The target is a DUF4367 domain-containing protein from Selenomonas, possibly a single domain of it.

Target sequence: MKIRIPDWVIYLVILFITVMTMRDTYFYISPQAKQFESTIVDAYMEIPYPTGTVITGPFEIRRKAEHRWLFYRCKSLLTPVELTAFYDNYFQTLGAQKTVSHQTRTQRPPHPRTIVSTSYTYHTEDCVYYISFYKGDVFWTNIFISIRAAADNRLR

Starting nanobody (each chain numbered sequentially): QVQLVETGGGLVQAGGSLRLSCAASGNLSEFAAVGWYRQAPGKQRELVAAIGFYGGTYYADSVQGRFTISRDNAKNAVYLQMNSLTPEDTAVYFCNAKLLIAGPDPEDYRYWGQGTQVTVSS

All structures and effects on binding described here were computed, not measured.

## Mutant 1: p.Gly56Glu + p.Tyr109Trp

In the starting binder, the first reference, Gly56 in CDR2 made no lasting contact. Tyr109 in CDR3 lay against target Glu46, Pro48 and Tyr49 and hydrogen-bonded to the Glu46 backbone. The prediction was that, should the binder carry both mutations, its affinity would rise sharply. This mutant became the reference.

Glu56 reached target Pro58 and Phe59 and bonded to the Phe59 backbone. Trp109 lost the tyrosine's hydrogen bond but added contact with target Ile47. The new CDR2 foothold plausibly helped, although neither mutation was tested alone.

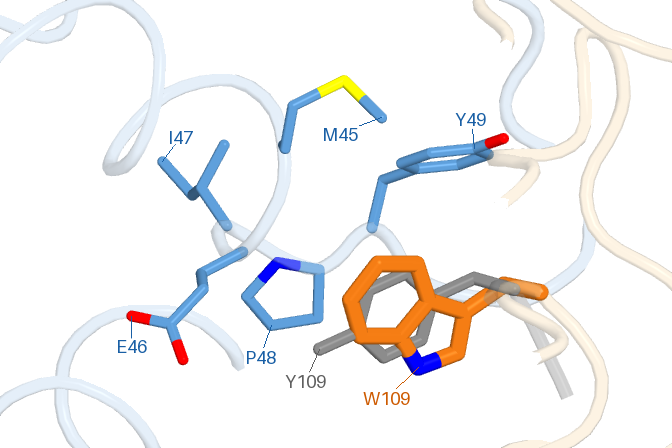
Binder p.Tyr109Trp beside target Met45 to Tyr49, with the old side chain gray, the new one orange and target residues blue. Only one of the repeated predictions is pictured each time, with dashes for its possible hydrogen bonds; only those that persist from model to model count as bonds in the text.

## Mutant 2: p.Tyr58Lys + p.Arg110Ala

Binder Tyr58 in CDR2 rested on Glu37 and Val41 of a target helix. Arg110 in CDR3 bonded to the backbone of target Met45 and formed a salt bridge with Glu46. In comparison to the reference, the mutant showed a large loss of predicted affinity.

It could not be placed reliably on the target, so its contacts were unknown. Removing two supports along the helix may have undermined the whole interface.

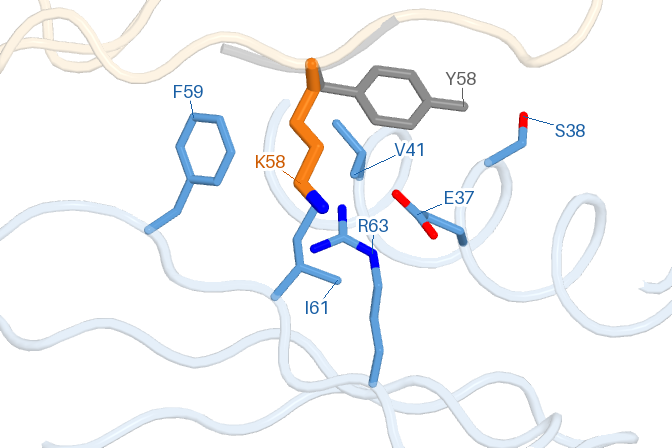
Binder p.Tyr58Lys, overlaid on the reference pose, near target Glu37, Ser38 and Val41.

## Mutant 3: p.Ala32Ile + p.Trp109Asn

Binder Ala32 in CDR1 touched target Ile55, while Trp109 covered target Glu46 to Tyr49. With these mutations, the binder was predicted to hold the target far less firmly.

Ile32 still met Ile55, but Asn109 only grazed Pro48. Binder Lys98 also lost its bond to the target Tyr44 backbone. A small amide probably could not replace a broad aromatic face, though extra bulk at position 32 may have contributed.

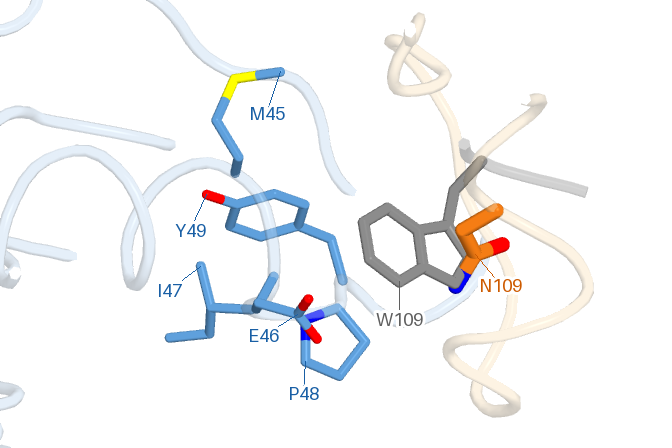
Binder p.Trp109Asn beside target Met45 to Tyr49.

## Mutant 4: p.Leu100Arg + p.Trp109Tyr

Binder Leu100 in CDR3 leaned on target Ile55, their backbones joined by a hydrogen bond, and Trp109 lay along target Glu46 to Tyr49. When introduced into the reference, the pair improved predicted binding, and both mutations were carried forward.

Arg100 kept the leucine's contacts. The restored Tyr109 covered the same stretch as tryptophan and regained the bond to the Glu46 backbone, a possible source of the gain. Binder Tyr58 also acquired a bond to the target Ser38 backbone. Tryptophan was evidently dispensable.

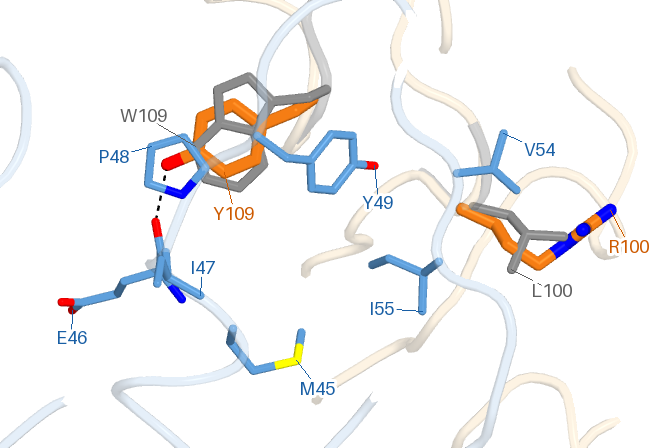
Binder p.Leu100Arg + p.Trp109Tyr with target Met45 to Tyr49, Val54 and Ile55.

## Mutant 5: p.Arg100Glu + p.Arg110Lys

Binder Arg100 paired backbones with target Ile55. Arg110 lay against target Met45 and Glu46 and bonded to the Met45 backbone. These mutations, applied to the reference, yielded a much looser binder in the model.

Glu100 touched target Val54 instead of Ile55, and Lys110 scarcely reached either of its partners. Lysine preserves charge but lacks arginine's flat, hydrogen-bonding guanidinium group, so charge alone may not suffice at 110. The charge reversal at 100 could also have been responsible.

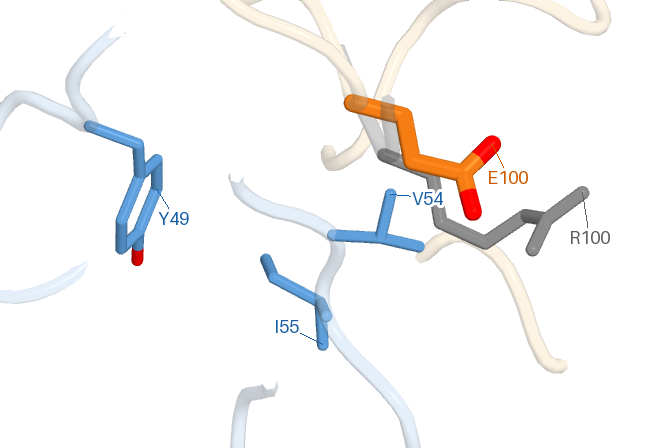
Binder p.Arg100Glu near target Tyr49, Val54 and Ile55.

## Mutant 6: p.Arg100Val + p.Ile101Ala

In the binder's CDR3, Arg100 contacted target Ile55 and Ile101 contacted target Val54. Computed binding strength for the mutant seemed higher than for the reference, which it replaced.

Val100 stayed against Ile55 without the backbone bond, while Ala101 only brushed target Tyr49, Pro50 and Gly52. Binder Phe53 now met Ile55, Tyr54 bonded to that residue's backbone, and Ala32 switched from Ile55 to Tyr49. Smaller CDR3 side chains may have let the neighboring loops settle more favorably.

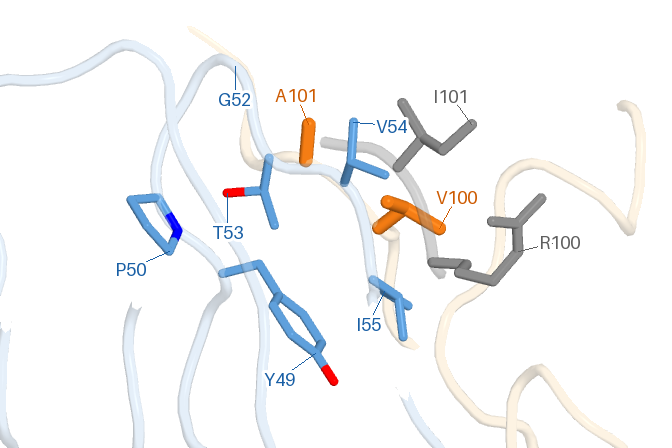
Binder p.Arg100Val + p.Ile101Ala near target Tyr49, Pro50 and Gly52 to Ile55.

## Mutant 7: p.Ala50Met + p.Tyr54Trp

In CDR2, binder Ala50 hardly reached target Val41 and Met45, whereas Tyr54 stretched along target Ile55 to Pro58. Should the binder carry both mutations, the calculation indicated, its affinity would hold about steady. The reference was retained.

Met50 engaged target Val41, Tyr44, Met45 and Phe59, and Trp54 kept the bond to the Ile55 backbone. However, binder Tyr37 lost its bond to target Asp42, and Val100 left Ile55. These losses may have offset the added packing.

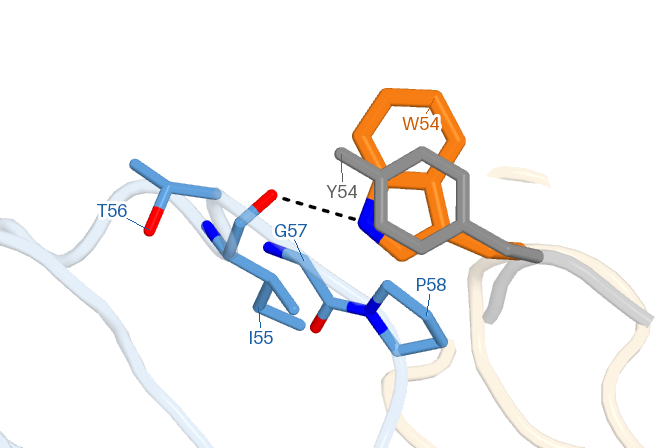
Binder p.Tyr54Trp beside target Ile55 to Pro58.

## Mutant 8: p.Ala32Tyr + p.Gly103Asn

Binder Ala32 sat against target Tyr49, and Gly103 in CDR3 skimmed target Thr51. With these mutations, the modelled binder held the target much less firmly.

Tyr32 contacted target Tyr49, Val54 and Ile55 and bonded to the Thr53 backbone, while Asn103 found no stable partner. Binder Phe53 and Val100 both lost Ile55. The large ring may have displaced its neighbors, and replacing the flexible glycine may have strained CDR3.

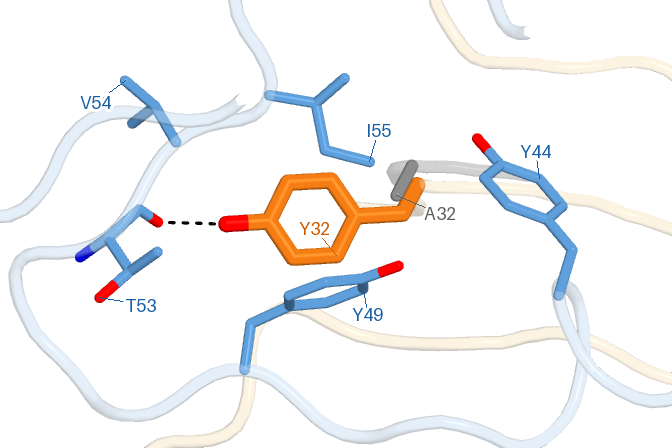
Binder p.Ala32Tyr among target Tyr44, Tyr49 and Thr53 to Ile55.

## Mutant 9: p.Val100Thr + p.Gly103Met

Binder Val100 pressed on target Ile55, and Gly103 lay at the edge of target Thr51. When introduced together, the mutations severely impaired predicted binding.

Thr100 made only glancing contact with target Tyr49 and Thr53, and Met103 made none that persisted. Threonine resembles valine in shape, but its hydroxyl may suit this spot beside Ile55 poorly. Losing Gly103 again offered another explanation.

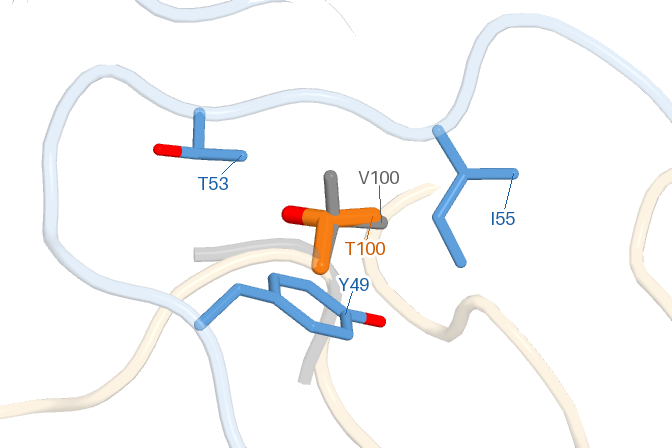
Binder p.Val100Thr near target Tyr49, Thr53 and Ile55.

## Mutant 10: p.Val34Tyr + p.Tyr109Lys

Binder Val34 in CDR1 lightly touched target Met45. Tyr109 rested on target Glu46 and Pro48 and bonded to the Glu46 backbone. Compared with the reference, the mutant showed a loss of computed affinity.

Tyr34 remained marginal, and Lys109 barely reached Glu46, although binder Arg110 gained a salt bridge to it. A positive charge near this acidic residue apparently did not make up for the missing ring.

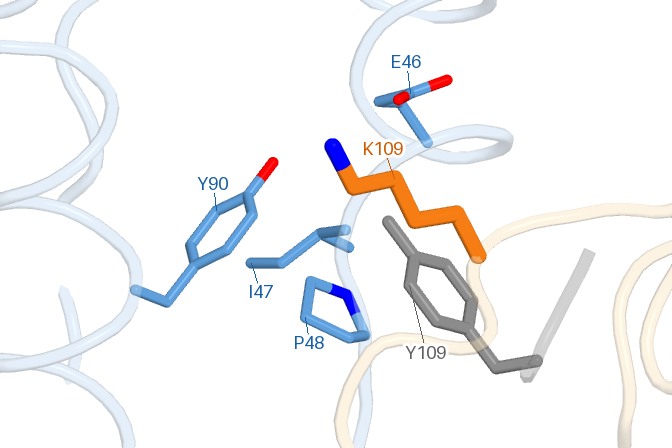
Binder p.Tyr109Lys near target Glu46, Ile47, Pro48 and Tyr90.

## Mutant 11: p.Val100Leu + p.Tyr109Asp

Binder Val100 met target Ile55, while Tyr109 covered target Glu46 and Pro48. With both replaced, the binder was expected to hold the target far less firmly.

Leu100 maintained the Ile55 contact, but Asp109 only skirted target Pro48 and Tyr49, and binder Lys98 lost its bond to the target Tyr44 backbone. Leucine had served in earlier references, making aspartate the likelier cause: it removed the ring and put negative charge near Glu46.

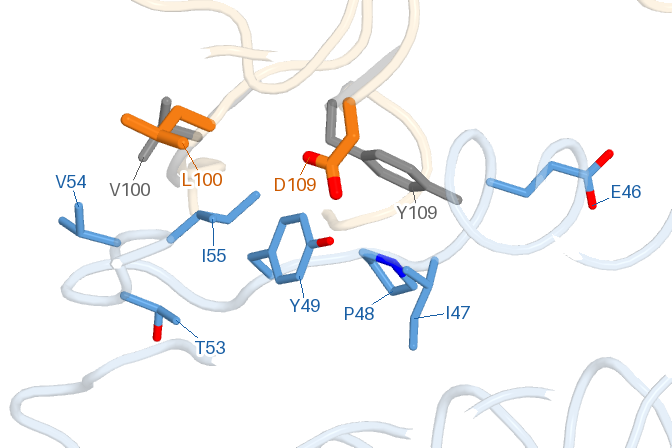
Binder p.Val100Leu + p.Tyr109Asp with target Glu46 to Tyr49 and Thr53 to Ile55.

## Mutant 12: p.Tyr54Leu + p.Val100Tyr

Binder Tyr54 spanned target Ile55 to Pro58 and bonded to the backbone of Ile55, a residue that Val100 also touched. Applied to the reference, the mutations yielded a much looser predicted binder.

Leu54 retained only Pro58. Tyr100 touched Ile55 and paired with its backbone, but binder Glu56 lost its bond to target Phe59. Leucine probably lacked the flat surface needed to lie across the target loop at Gly57.

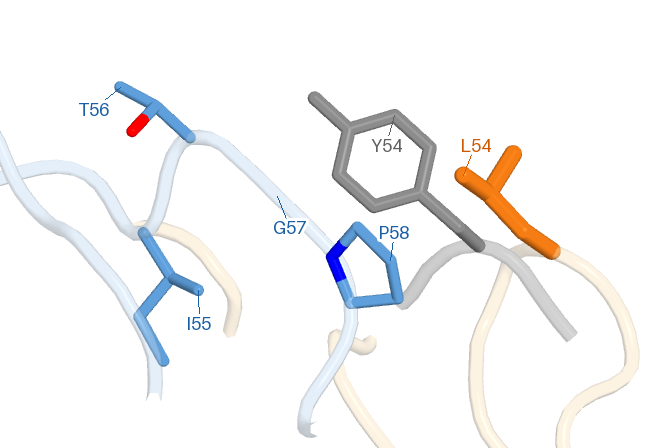
Binder p.Tyr54Leu beside target Ile55 to Pro58.

## Mutant 13: p.Tyr54Gln + p.Thr57Phe

Binder Tyr54 lay along target Ile55 to Pro58, while nearby Thr57 just reached target Phe59. Modelled binding strength for this mutant seemed lower than for the reference.

Gln54, like leucine, kept only Pro58, and Phe57 gained no firmer contact. Binder Phe53 and Val100 came away from Ile55. Similar contact losses with polar and nonpolar replacements suggested that position 54 needed a ring.

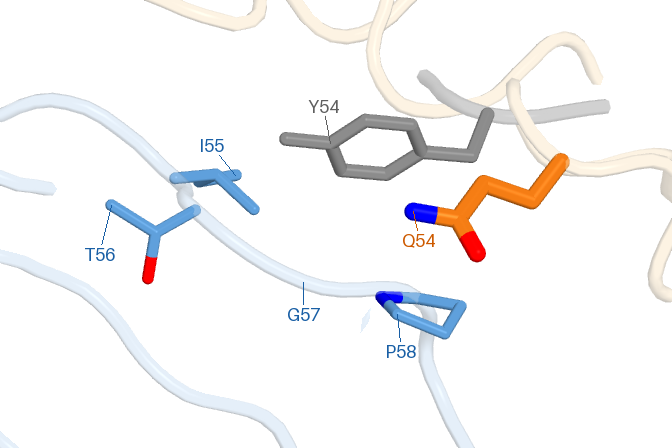
Binder p.Tyr54Gln beside target Ile55 to Pro58.

## Mutant 14: p.Ala32Leu + p.Tyr54Trp

Binder Ala32 touched target Tyr49, and Tyr54 covered target Ile55 to Pro58. In comparison to the reference, the binder carrying this pair showed a steep drop in predicted affinity.

Leu32 reached both Tyr49 and Ile55, while binder Phe53 and Val100 lost Ile55. Trp54 covered the same stretch as tyrosine without its backbone bond. Because mutant 7 had tolerated Trp54, crowding by Leu32 seemed the likelier cause, although Met50 could have masked a cost there.

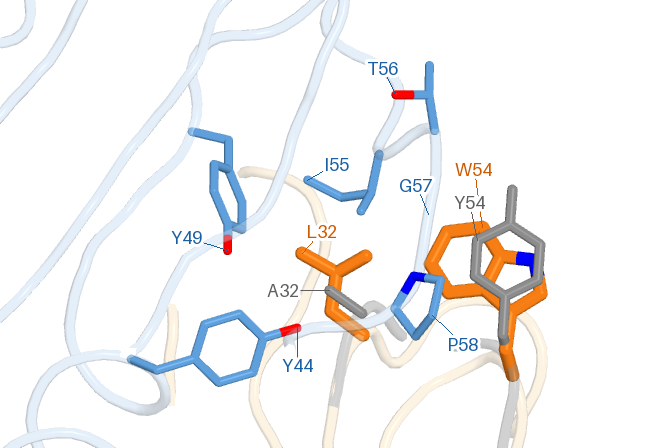
Binder p.Ala32Leu + p.Tyr54Trp with target Tyr44, Tyr49 and Ile55 to Pro58.

## Mutant 15: p.Tyr58Leu + p.Gly103Tyr

Binder Tyr58 leaned on target Glu37 and Val41, and Gly103 grazed target Thr51. With these mutations, the binder held the target much less firmly in the prediction.

Leu58 kept both helix contacts, and the Tyr103 backbone bonded to Thr51, so the local contacts did not explain the decline. Farther away, binder Phe53 left target Ile55 and Tyr54 lost its bond there, perhaps because the loops had shifted.

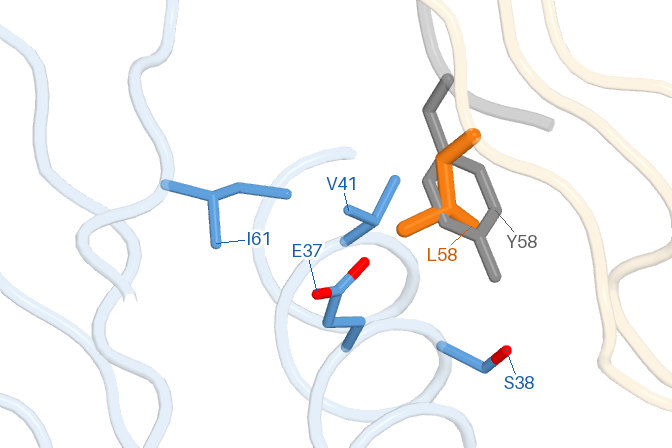
Binder p.Tyr58Leu near target Glu37, Ser38, Val41 and Ile61.

## Mutant 16: p.Phe53Met + p.Tyr109Asp

Binder Phe53 in CDR2 rested against target Ile55, and Tyr109 against target Glu46 and Pro48. When introduced into the reference, the two mutations greatly impaired computed binding.

Met53 made only faint contact with Ile55. Asp109 kept Pro48 but lost the Glu46 backbone bond, and the contacts of binder Lys98 rearranged. As in mutant 11, aspartate appeared ill suited to position 109, though either missing ring could have mattered.

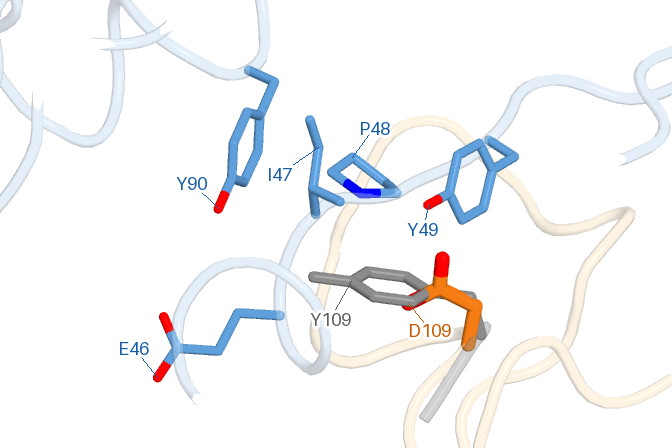
Binder p.Tyr109Asp near target Glu46 to Tyr49 and Tyr90.

## Mutant 17: p.Leu28Ile + p.Tyr109Asn

Binder Leu28 in CDR1 had no consistent target contact, whereas Tyr109 engaged target Glu46 and Pro48. These mutations, applied to the reference, were predicted to yield a looser binder.

Ile28 also stayed off the target. Asn109 bonded to the target Tyr49 backbone but gave up the tyrosine's contacts. A new hydrogen bond apparently could not compensate for lost aromatic packing.

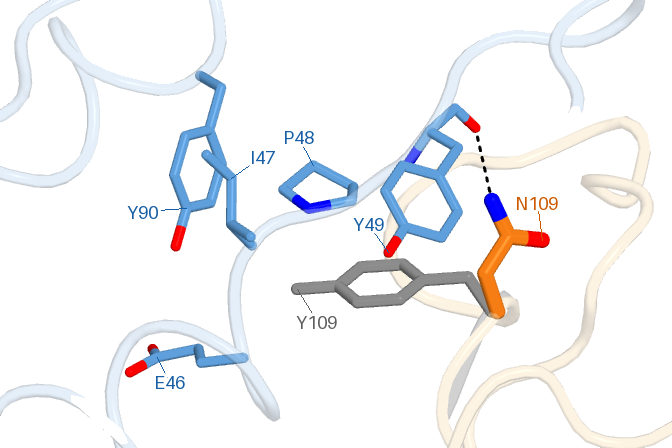
Binder p.Tyr109Asn near target Glu46 to Tyr49 and Tyr90.

## The resulting design

Mutant 6 was the best overall, with a confidently modelled interface and far stronger predicted binding than the starting nanobody. Its net changes were p.Gly56Glu + p.Leu100Val + p.Ile101Ala.

Final sequence: QVQLVETGGGLVQAGGSLRLSCAASGNLSEFAAVGWYRQAPGKQRELVAAIGFYGETYYADSVQGRFTISRDNAKNAVYLQMNSLTPEDTAVYFCNAKLVAAGPDPEDYRYWGQGTQVTVSS

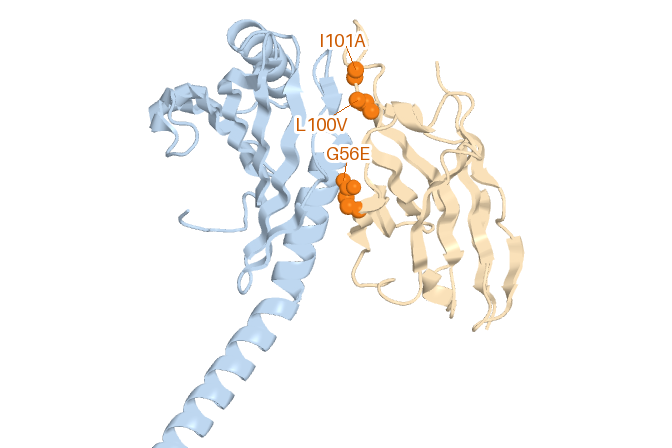
The final complex, with the target pale blue, the binder pale orange and side chains that differ from the start as orange spheres.

The predictions favored aromatic binder residues on two target loops: Tyr109 against Glu46 and Pro48, and Tyr54 along Ile55 to Pro58, each also bonding to target backbone. Tryptophan was tolerated at either position in some combinations. Binder Glu56 extended the interface to target Phe59, while Phe53 and a compact Val100, next to a small Ala101, shared target Ile55.

Along the target helix, the favored binder kept Tyr58 on Glu37 and Val41, and Arg110 on Met45 and Glu46. Binder Lys98 bonded to the backbone of target Tyr44 and Ile47, and framework residues Tyr37, Leu47 and Asp61 met target Asp42, Val41 and Lys34, respectively, though none of these binder positions was varied.

The predictions argued against nonaromatic residues at binder positions 54, 58 and 109, added bulk at Ala32 or Gly103, glutamate or threonine at 100, and replacement of Arg110. Because mutations always came in pairs, these preferences remained inferences, strongest where different pairings agreed.